# Designing a minibinder against phosphoribosylpyrophosphate synthetase

The target is phosphoribosylpyrophosphate synthetase from Candidatus Muproteobacteria.

Target sequence: MDVMSVNRYETVTEAVQALKARGYAIAFEPVHAGLFDPQRGTIVDAPALQLVEFHRFEGETDPDDMAVIYVFEARDGRRGYVIDAYGPYADPLLGELLTRLGAGASP

Starting binder: SRRRRLRRAARLAREHAEYLEEEMAGEVSPAVRAQMLRNFAAWLERLLARGDDDPLDRYFDLDEGRSPADVYREFEAARRAHRRRLRRLAQ

In silico complex, binder last:
Amino acid sequence: MDVMSVNRYETVTEAVQALKARGYAIAFEPVHAGLFDPQRGTIVDAPALQLVEFHRFEGETDPDDMAVIYVFEARDGRRGYVIDAYGPYADPLLGELLTRLGAGASP
Amino acid sequence: SRRRRLRRAARLAREHAEYLEEEMAGEVSPAVRAQMLRNFAAWLERLLARGDDDPLDRYFDLDEGRSPADVYREFEAARRAHRRRLRRLAQ
């Protein structure tokens, strides 16, 4: 089953706060091998990652307001998120990573 | 005209691909470079869809000094600034 946008939040900030309350507290950074955990200074390699859900925020008037939050679980139990734009400003490294993970509904 | 705008967008996309091959080969994988090209093409498509009077002319600088590489650098600067803003909003 493909991962789908589940967004119920009005703002990125509101969604991040809710995700942290659910235990998804790590602000991961995309790297070639997977996701970098800045708190631990280590990388979760792509095969150890699972995309759990994503939250898409669509701006009505300005494409610069379009954002997406990708929510991840690592095999070792770490839980976190990555915030990205979607469309032309999306991070190409994250886009390639998501393709490797087989995230079928993702841009 | 629509045909002129399409030719200009095609030229920008082609030269962008050449730029990526020249400047980014060895820095990022071919798959990442392909994604970079797709993102730039999407940006050009948004400019075309806006319907402004010939908006692509400013990106070629028909008067002087602006190249397809300059257009790409402007795009990348805007992209990086936007991503930084999103990160600050979340933290």

All structures and binding effects described here are computer predictions, not measurements.

## Helix 4 and the target surface beside it

What happens when the binder's Arg79 is swapped to Met?

Result: The predicted effect is negative. In the parent sequence, the best design so far, Arg79 lies against the target's Tyr89. Methionine offers a long, flexible chain without the charge, but the mutant cannot be placed reliably on the target. Arg79 stays.

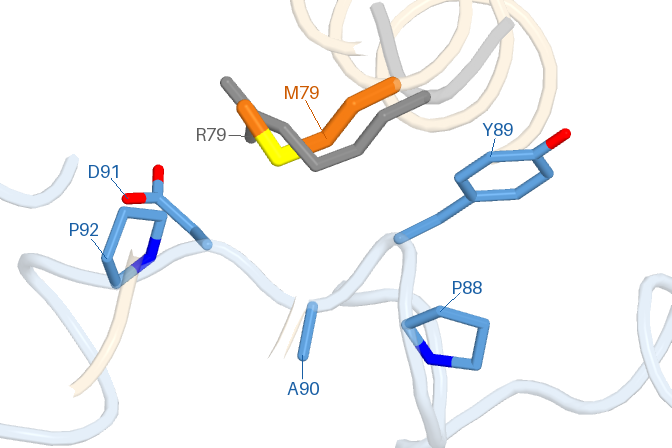
Arg79 to Met near target Tyr89 and Asp91, with the old side chain gray, the new one orange and target residues blue. Only one of the repeated predictions is pictured each time, with dashes for its possible hydrogen bonds; a bond that most other predictions lack is treated as absent in the text.

How does Arg79 to Phe fare?

Result: It ranks far lower, and its binding position is also uncertain. Since both a flexible and an aromatic hydrophobic replacement lose, arginine's charged tip may matter as well as its packing against the target's Tyr89.

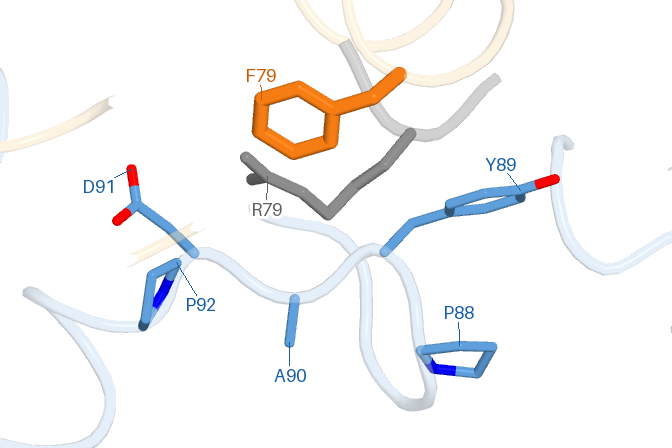
Arg79 to Phe near target Tyr89 and Asp91.

What does Ala90 to Val do at the end of the binder's helix 4?

Result: Predicted binding is essentially unchanged. Alanine touches the target's Ile83, while the branched valine reaches both Ile83 and Val16, and the binder's Leu89 picks up target Val12. This hydrophobic patch seems to have room for more bulk without rewarding it, and the parent keeps Ala90.

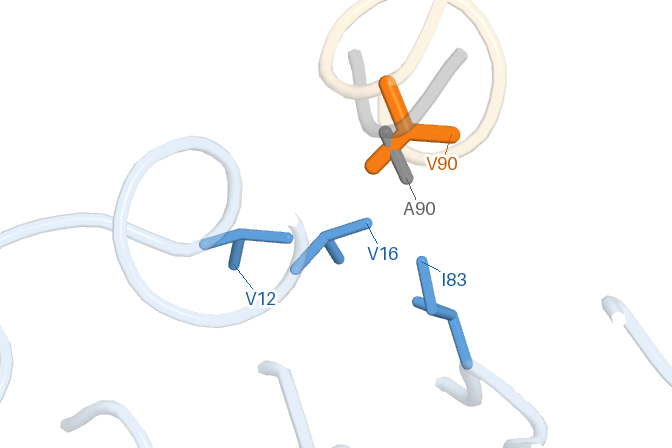
Ala90 to Val beside target Val12, Val16 and Ile83.

What about Arg85 to Trp, on the same helix?

Result: The swap is predicted to be very damaging. Arg85 donates a hydrogen bond to the backbone of the target's Asp64 and forms a salt bridge with Asp65. With tryptophan, no dependable arrangement of the complex emerges. A bulky, neutral ring is probably a poor partner for this acidic loop.

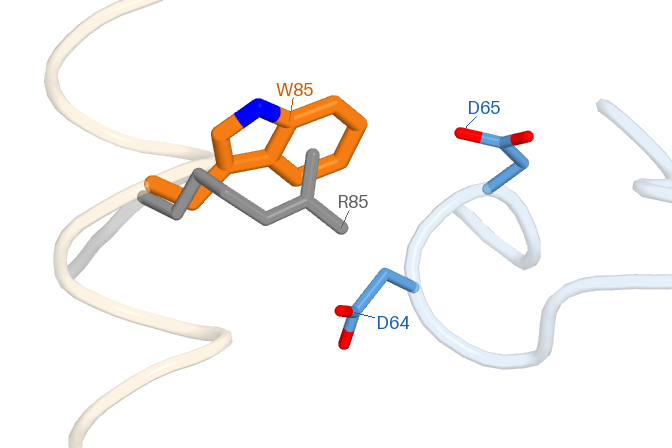
Arg85 to Trp beside target Asp64 and Asp65.

How does the binder respond to Arg83 to Phe?

Result: The mutant is predicted to bind worse. Arg83 rests against the target's Asp91 and pairs with its negative charge. Phenylalanine cannot form that salt bridge, which may be why the mutant's docking is uncertain. The parent is still the starting sequence.

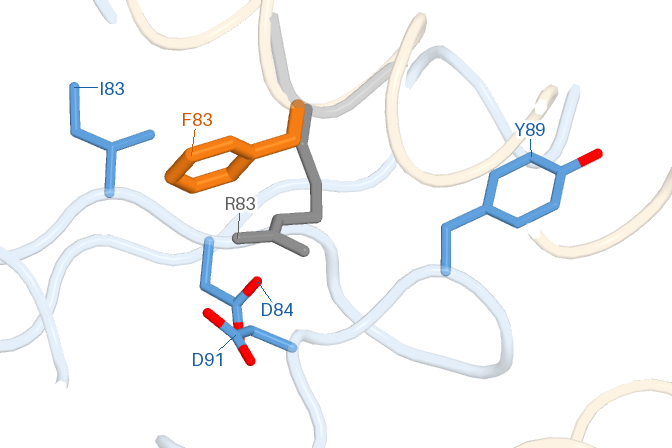
Arg83 to Phe among target Ile83, Tyr89 and Asp91.

## Around the target's Pro88 and Pro92

What comes of combining Ala13 to Val in helix 1 with Phe75 to Tyr in helix 4?

Result: Predicted binding is improved, and both swaps enter the parent sequence. Binder position 13 has no lasting target contact with either side chain. Phe75 sits against the target's Pro88 and Tyr89; tyrosine keeps the Tyr89 contact and hydrogen-bonds to the Pro88 backbone, as its added hydroxyl allows.

Elsewhere, the binder's Arg50 gains a salt bridge with target Asp64, and Arg83 a hydrogen bond to the Tyr89 backbone. The binder's His82 and Leu86 lose packing against Asp64 and Ala67, respectively. Tyr75 is a plausible source of the gain, but neither swap is tested alone.

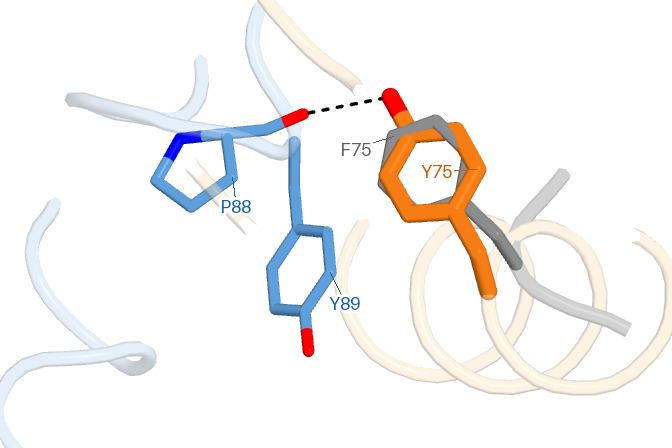
Phe75 to Tyr beside target Pro88 and Tyr89.

What is the effect of Gln35 to Arg in the binder's helix 2?

Result: This mutant ranks higher and becomes the parent. Glutamine touches only the target's Pro92. Arginine stretches along Pro92, Gly95 and Glu96, hydrogen-bonding to the Gly95 backbone and to Thr99. Its length and multiple hydrogen-bond donors seem well suited to this target helix. Meanwhile, the binder's Ala31 loses touch with Glu96, and His82 shifts its packing from Asp65 to Asp64.

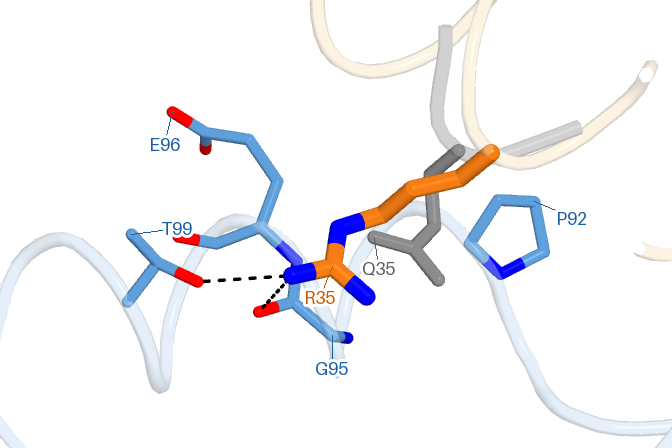
Gln35 to Arg alongside target Pro92, Gly95, Glu96 and Thr99.

## A binder loop and the contact face of helices 2 and 4

Does Asp52 to Glu, in a binder loop, make a difference?

Result: It ranks about level with the parent and is not kept. The swap lengthens the side chain while preserving its charge, and neither residue consistently reaches the target. The binder's His82 moves its packing back from target Asp64 to Asp65, with no evident consequence.

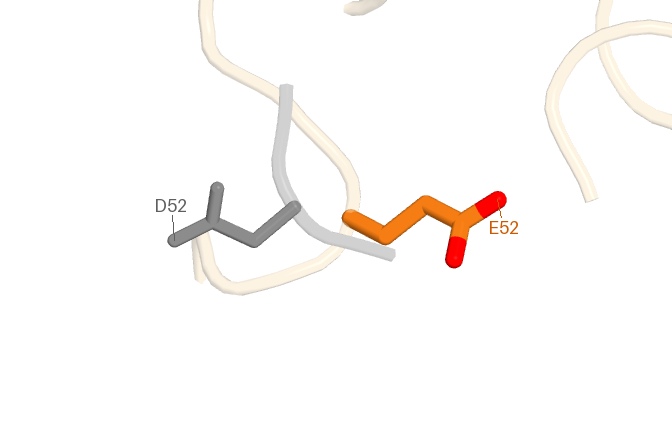
Asp52 to Glu, with no target residue close enough to draw.

What if the binder takes Arg35 to Gln together with Arg46 to His?

Result: The pair is predicted to bind much worse. Gln35 falls back to touching only the target's Pro92, giving up both hydrogen bonds. Arg46 forms a salt bridge with target Asp64 and lies against Pro88, whereas the shorter, mostly neutral histidine meets only Pro63. The binder's Arg83 also loses its bond to the Tyr89 backbone.

Undoing the earlier gain at position 35 probably explains part of the drop, but His46 is not tested alone. Both arginines stay.

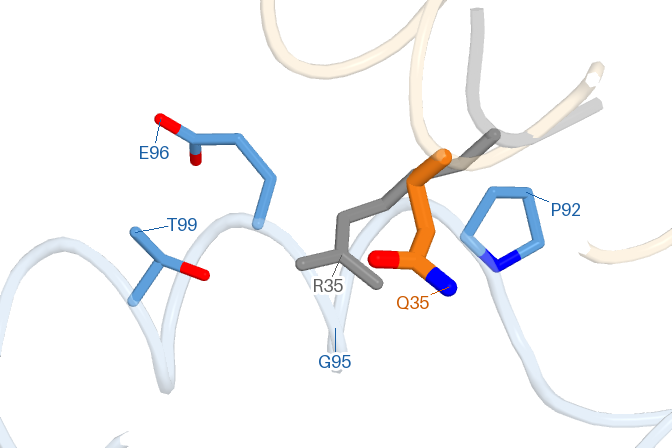
Arg35 to Gln alongside target Pro92, Gly95, Glu96 and Thr99.

Where does Asn39 to Met leave the design?

Result: Predicted binding is sharply reduced. The binder's Asn39 nestles against the target's Pro88 and hydrogen-bonds to the backbone of target Ala90. Methionine is longer and lacks the amide, and the mutant settles into no convincing position. Losing the bond is a likely cause, perhaps compounded by crowding.

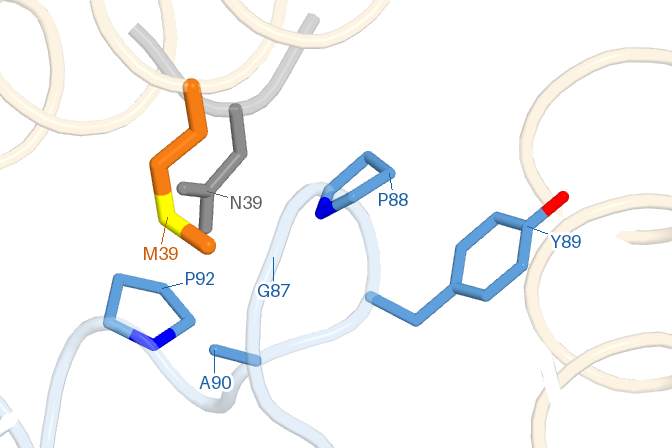
Asn39 to Met near target Pro88 and Ala90, with the mutant laid onto the parent's pose.

And Tyr75 to Leu, back on the binder's helix 4?

Result: The predicted effect is strongly negative, and the complex can no longer be modelled with confidence. Leucine has neither the ring that meets the target's Tyr89 nor the hydroxyl for bonding to the Pro88 backbone. The starting binder docks with phenylalanine here, which suggests that the aromatic ring matters in its own right.

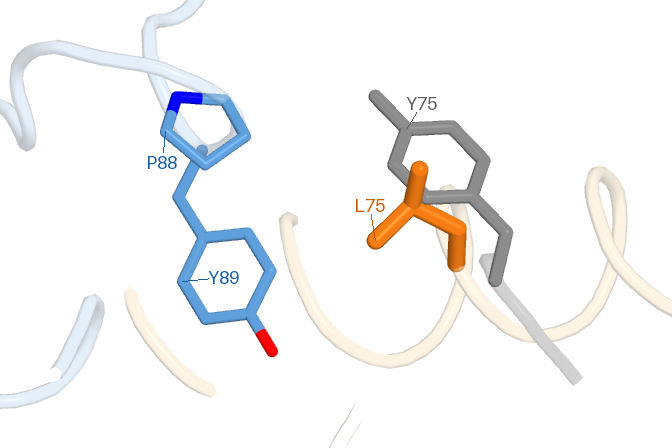
Tyr75 to Leu beside target Pro88 and Tyr89.

## Helix 1 and the positions along helix 2

What does His16 to Val bring to the binder's helix 1?

Result: The swap is predicted to be advantageous and joins the parent sequence. Neither side chain makes a persistent target contact. The binder's Leu86 regains target Ala67, while Trp43 and Arg83 each lose a hydrogen bond to target Tyr89. These shifts do not explain the gain, which may come indirectly from the binder's own packing.

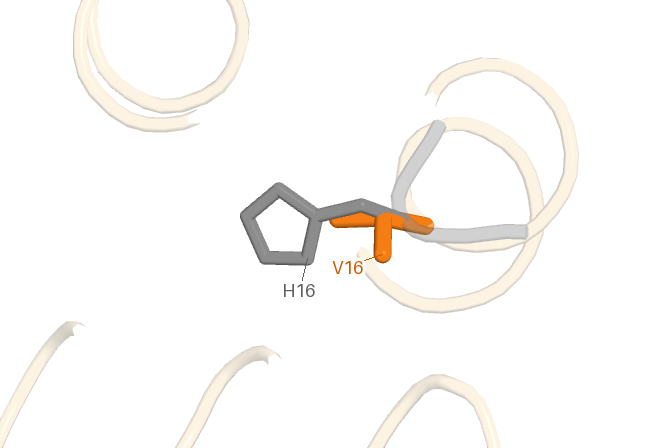
His16 to Val, with no target residue close enough to draw.

How does the binder's Asn39 to Ala compare with this parent?

Result: It ranks lower. Alanine still touches the target's Pro88 but cannot make the hydrogen bond to the target's Ala90 backbone. With both a small and a long nonpolar replacement doing worse, that bond looks like the reason to keep asparagine.

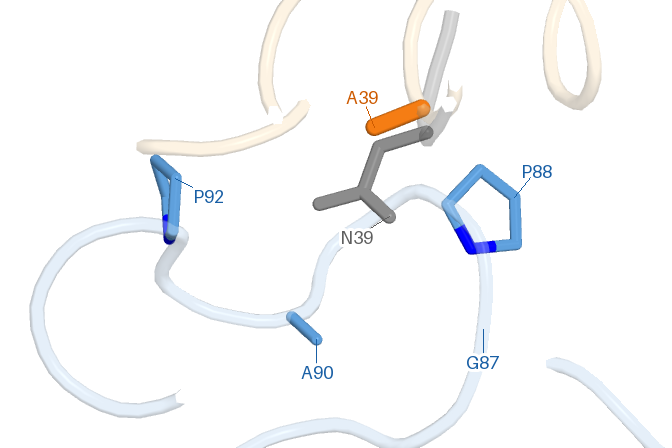
Asn39 to Ala near target Pro88 and Ala90.

What follows from Arg50 to His?

Result: The swap is predicted to be tolerated, with no real gain, so the parent keeps Arg50. Arginine forms a salt bridge with the target's Asp64, while histidine holds no regular contact. The bridge appears dispensable, perhaps because the binder's Arg46 also pairs with Asp64.

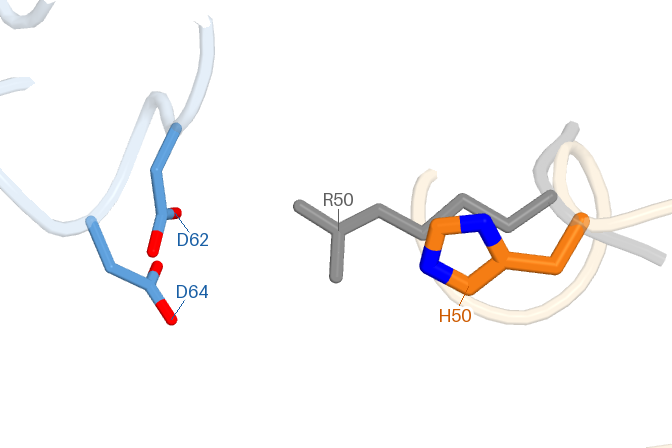
Arg50 to His near target Asp62 and Asp64.

How do Arg35 to Ser and Ala42 to Trp perform together?

Result: Predicted binding is reduced, and neither swap is kept. Serine reaches only the target's Pro92, losing arginine's contacts with Gly95, Glu96 and Thr99. Tryptophan keeps alanine's contact with target Pro88 and adds Gly87. The loss fits a preference for arginine at position 35, but this pair cannot show whether Trp42 helps or hurts.

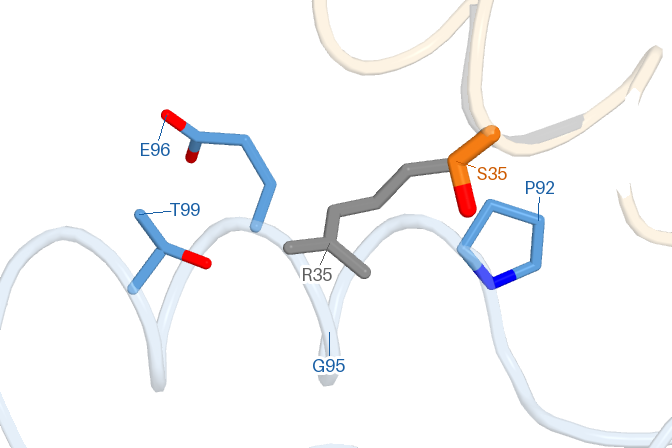
Arg35 to Ser alongside target Pro92, Gly95, Glu96 and Thr99.

What does the charge reversal Arg7 to Glu do in the binder's helix 1?

Result: The predicted effect is neutral, and the parent stands. Neither residue has a sustained contact with the target. The salt bridge between the binder's Arg50 and target Asp64 disappears, again without an apparent cost.

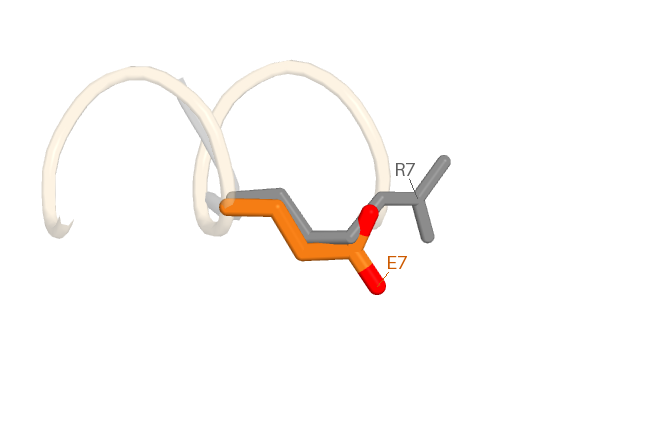
Arg7 to Glu, with no target residue close enough to draw.

## What the target wants from a binder

The best design carries Ala13 to Val, His16 to Val, Gln35 to Arg and Phe75 to Tyr. It is predicted to bind far better than the starting binder, through a confidently modelled interface.

Final binder: SRRRRLRRAARLVREVAEYLEEEMAGEVSPAVRARMLRNFAAWLERLLARGDDDPLDRYFDLDEGRSPADVYREYEAARRAHRRRLRRLAQ

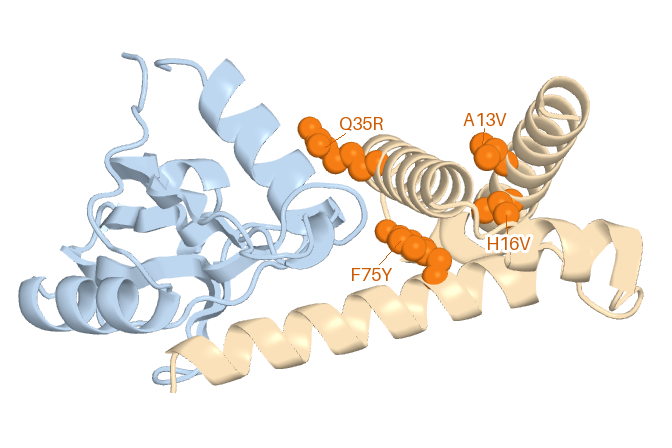
The final complex, with the target pale blue, the binder pale orange and side chains that differ from the start as orange spheres.

The predictions favor a binder whose helices 2 and 4 combine packing with backbone hydrogen bonds around the target's Pro88 to Pro92. On the binder, that means an amide at Asn39, an aromatic ring at Tyr75 and the long reach of Arg35 toward target Gly95 and Thr99. The binder's Val32, Met36, Trp43, His82, Leu86 and Leu89 add contacts, though they are never varied.

The predictions also favor keeping the binder's Arg79 against target Tyr89, Arg83 against Asp91 and, less certainly, Arg46 against Asp64. Arg85 is worth keeping too, although its starting contacts do not persist in the final model. Valine at binder position 16 is preferred to histidine for unclear reasons, while positions 7, 50, 52 and 90 accept the swaps tried.

The changes to avoid, by these predictions, are hydrophobic replacements for Asn39, Arg79, Arg83 or Arg85, a shorter side chain at position 35, and loss of the ring at position 75.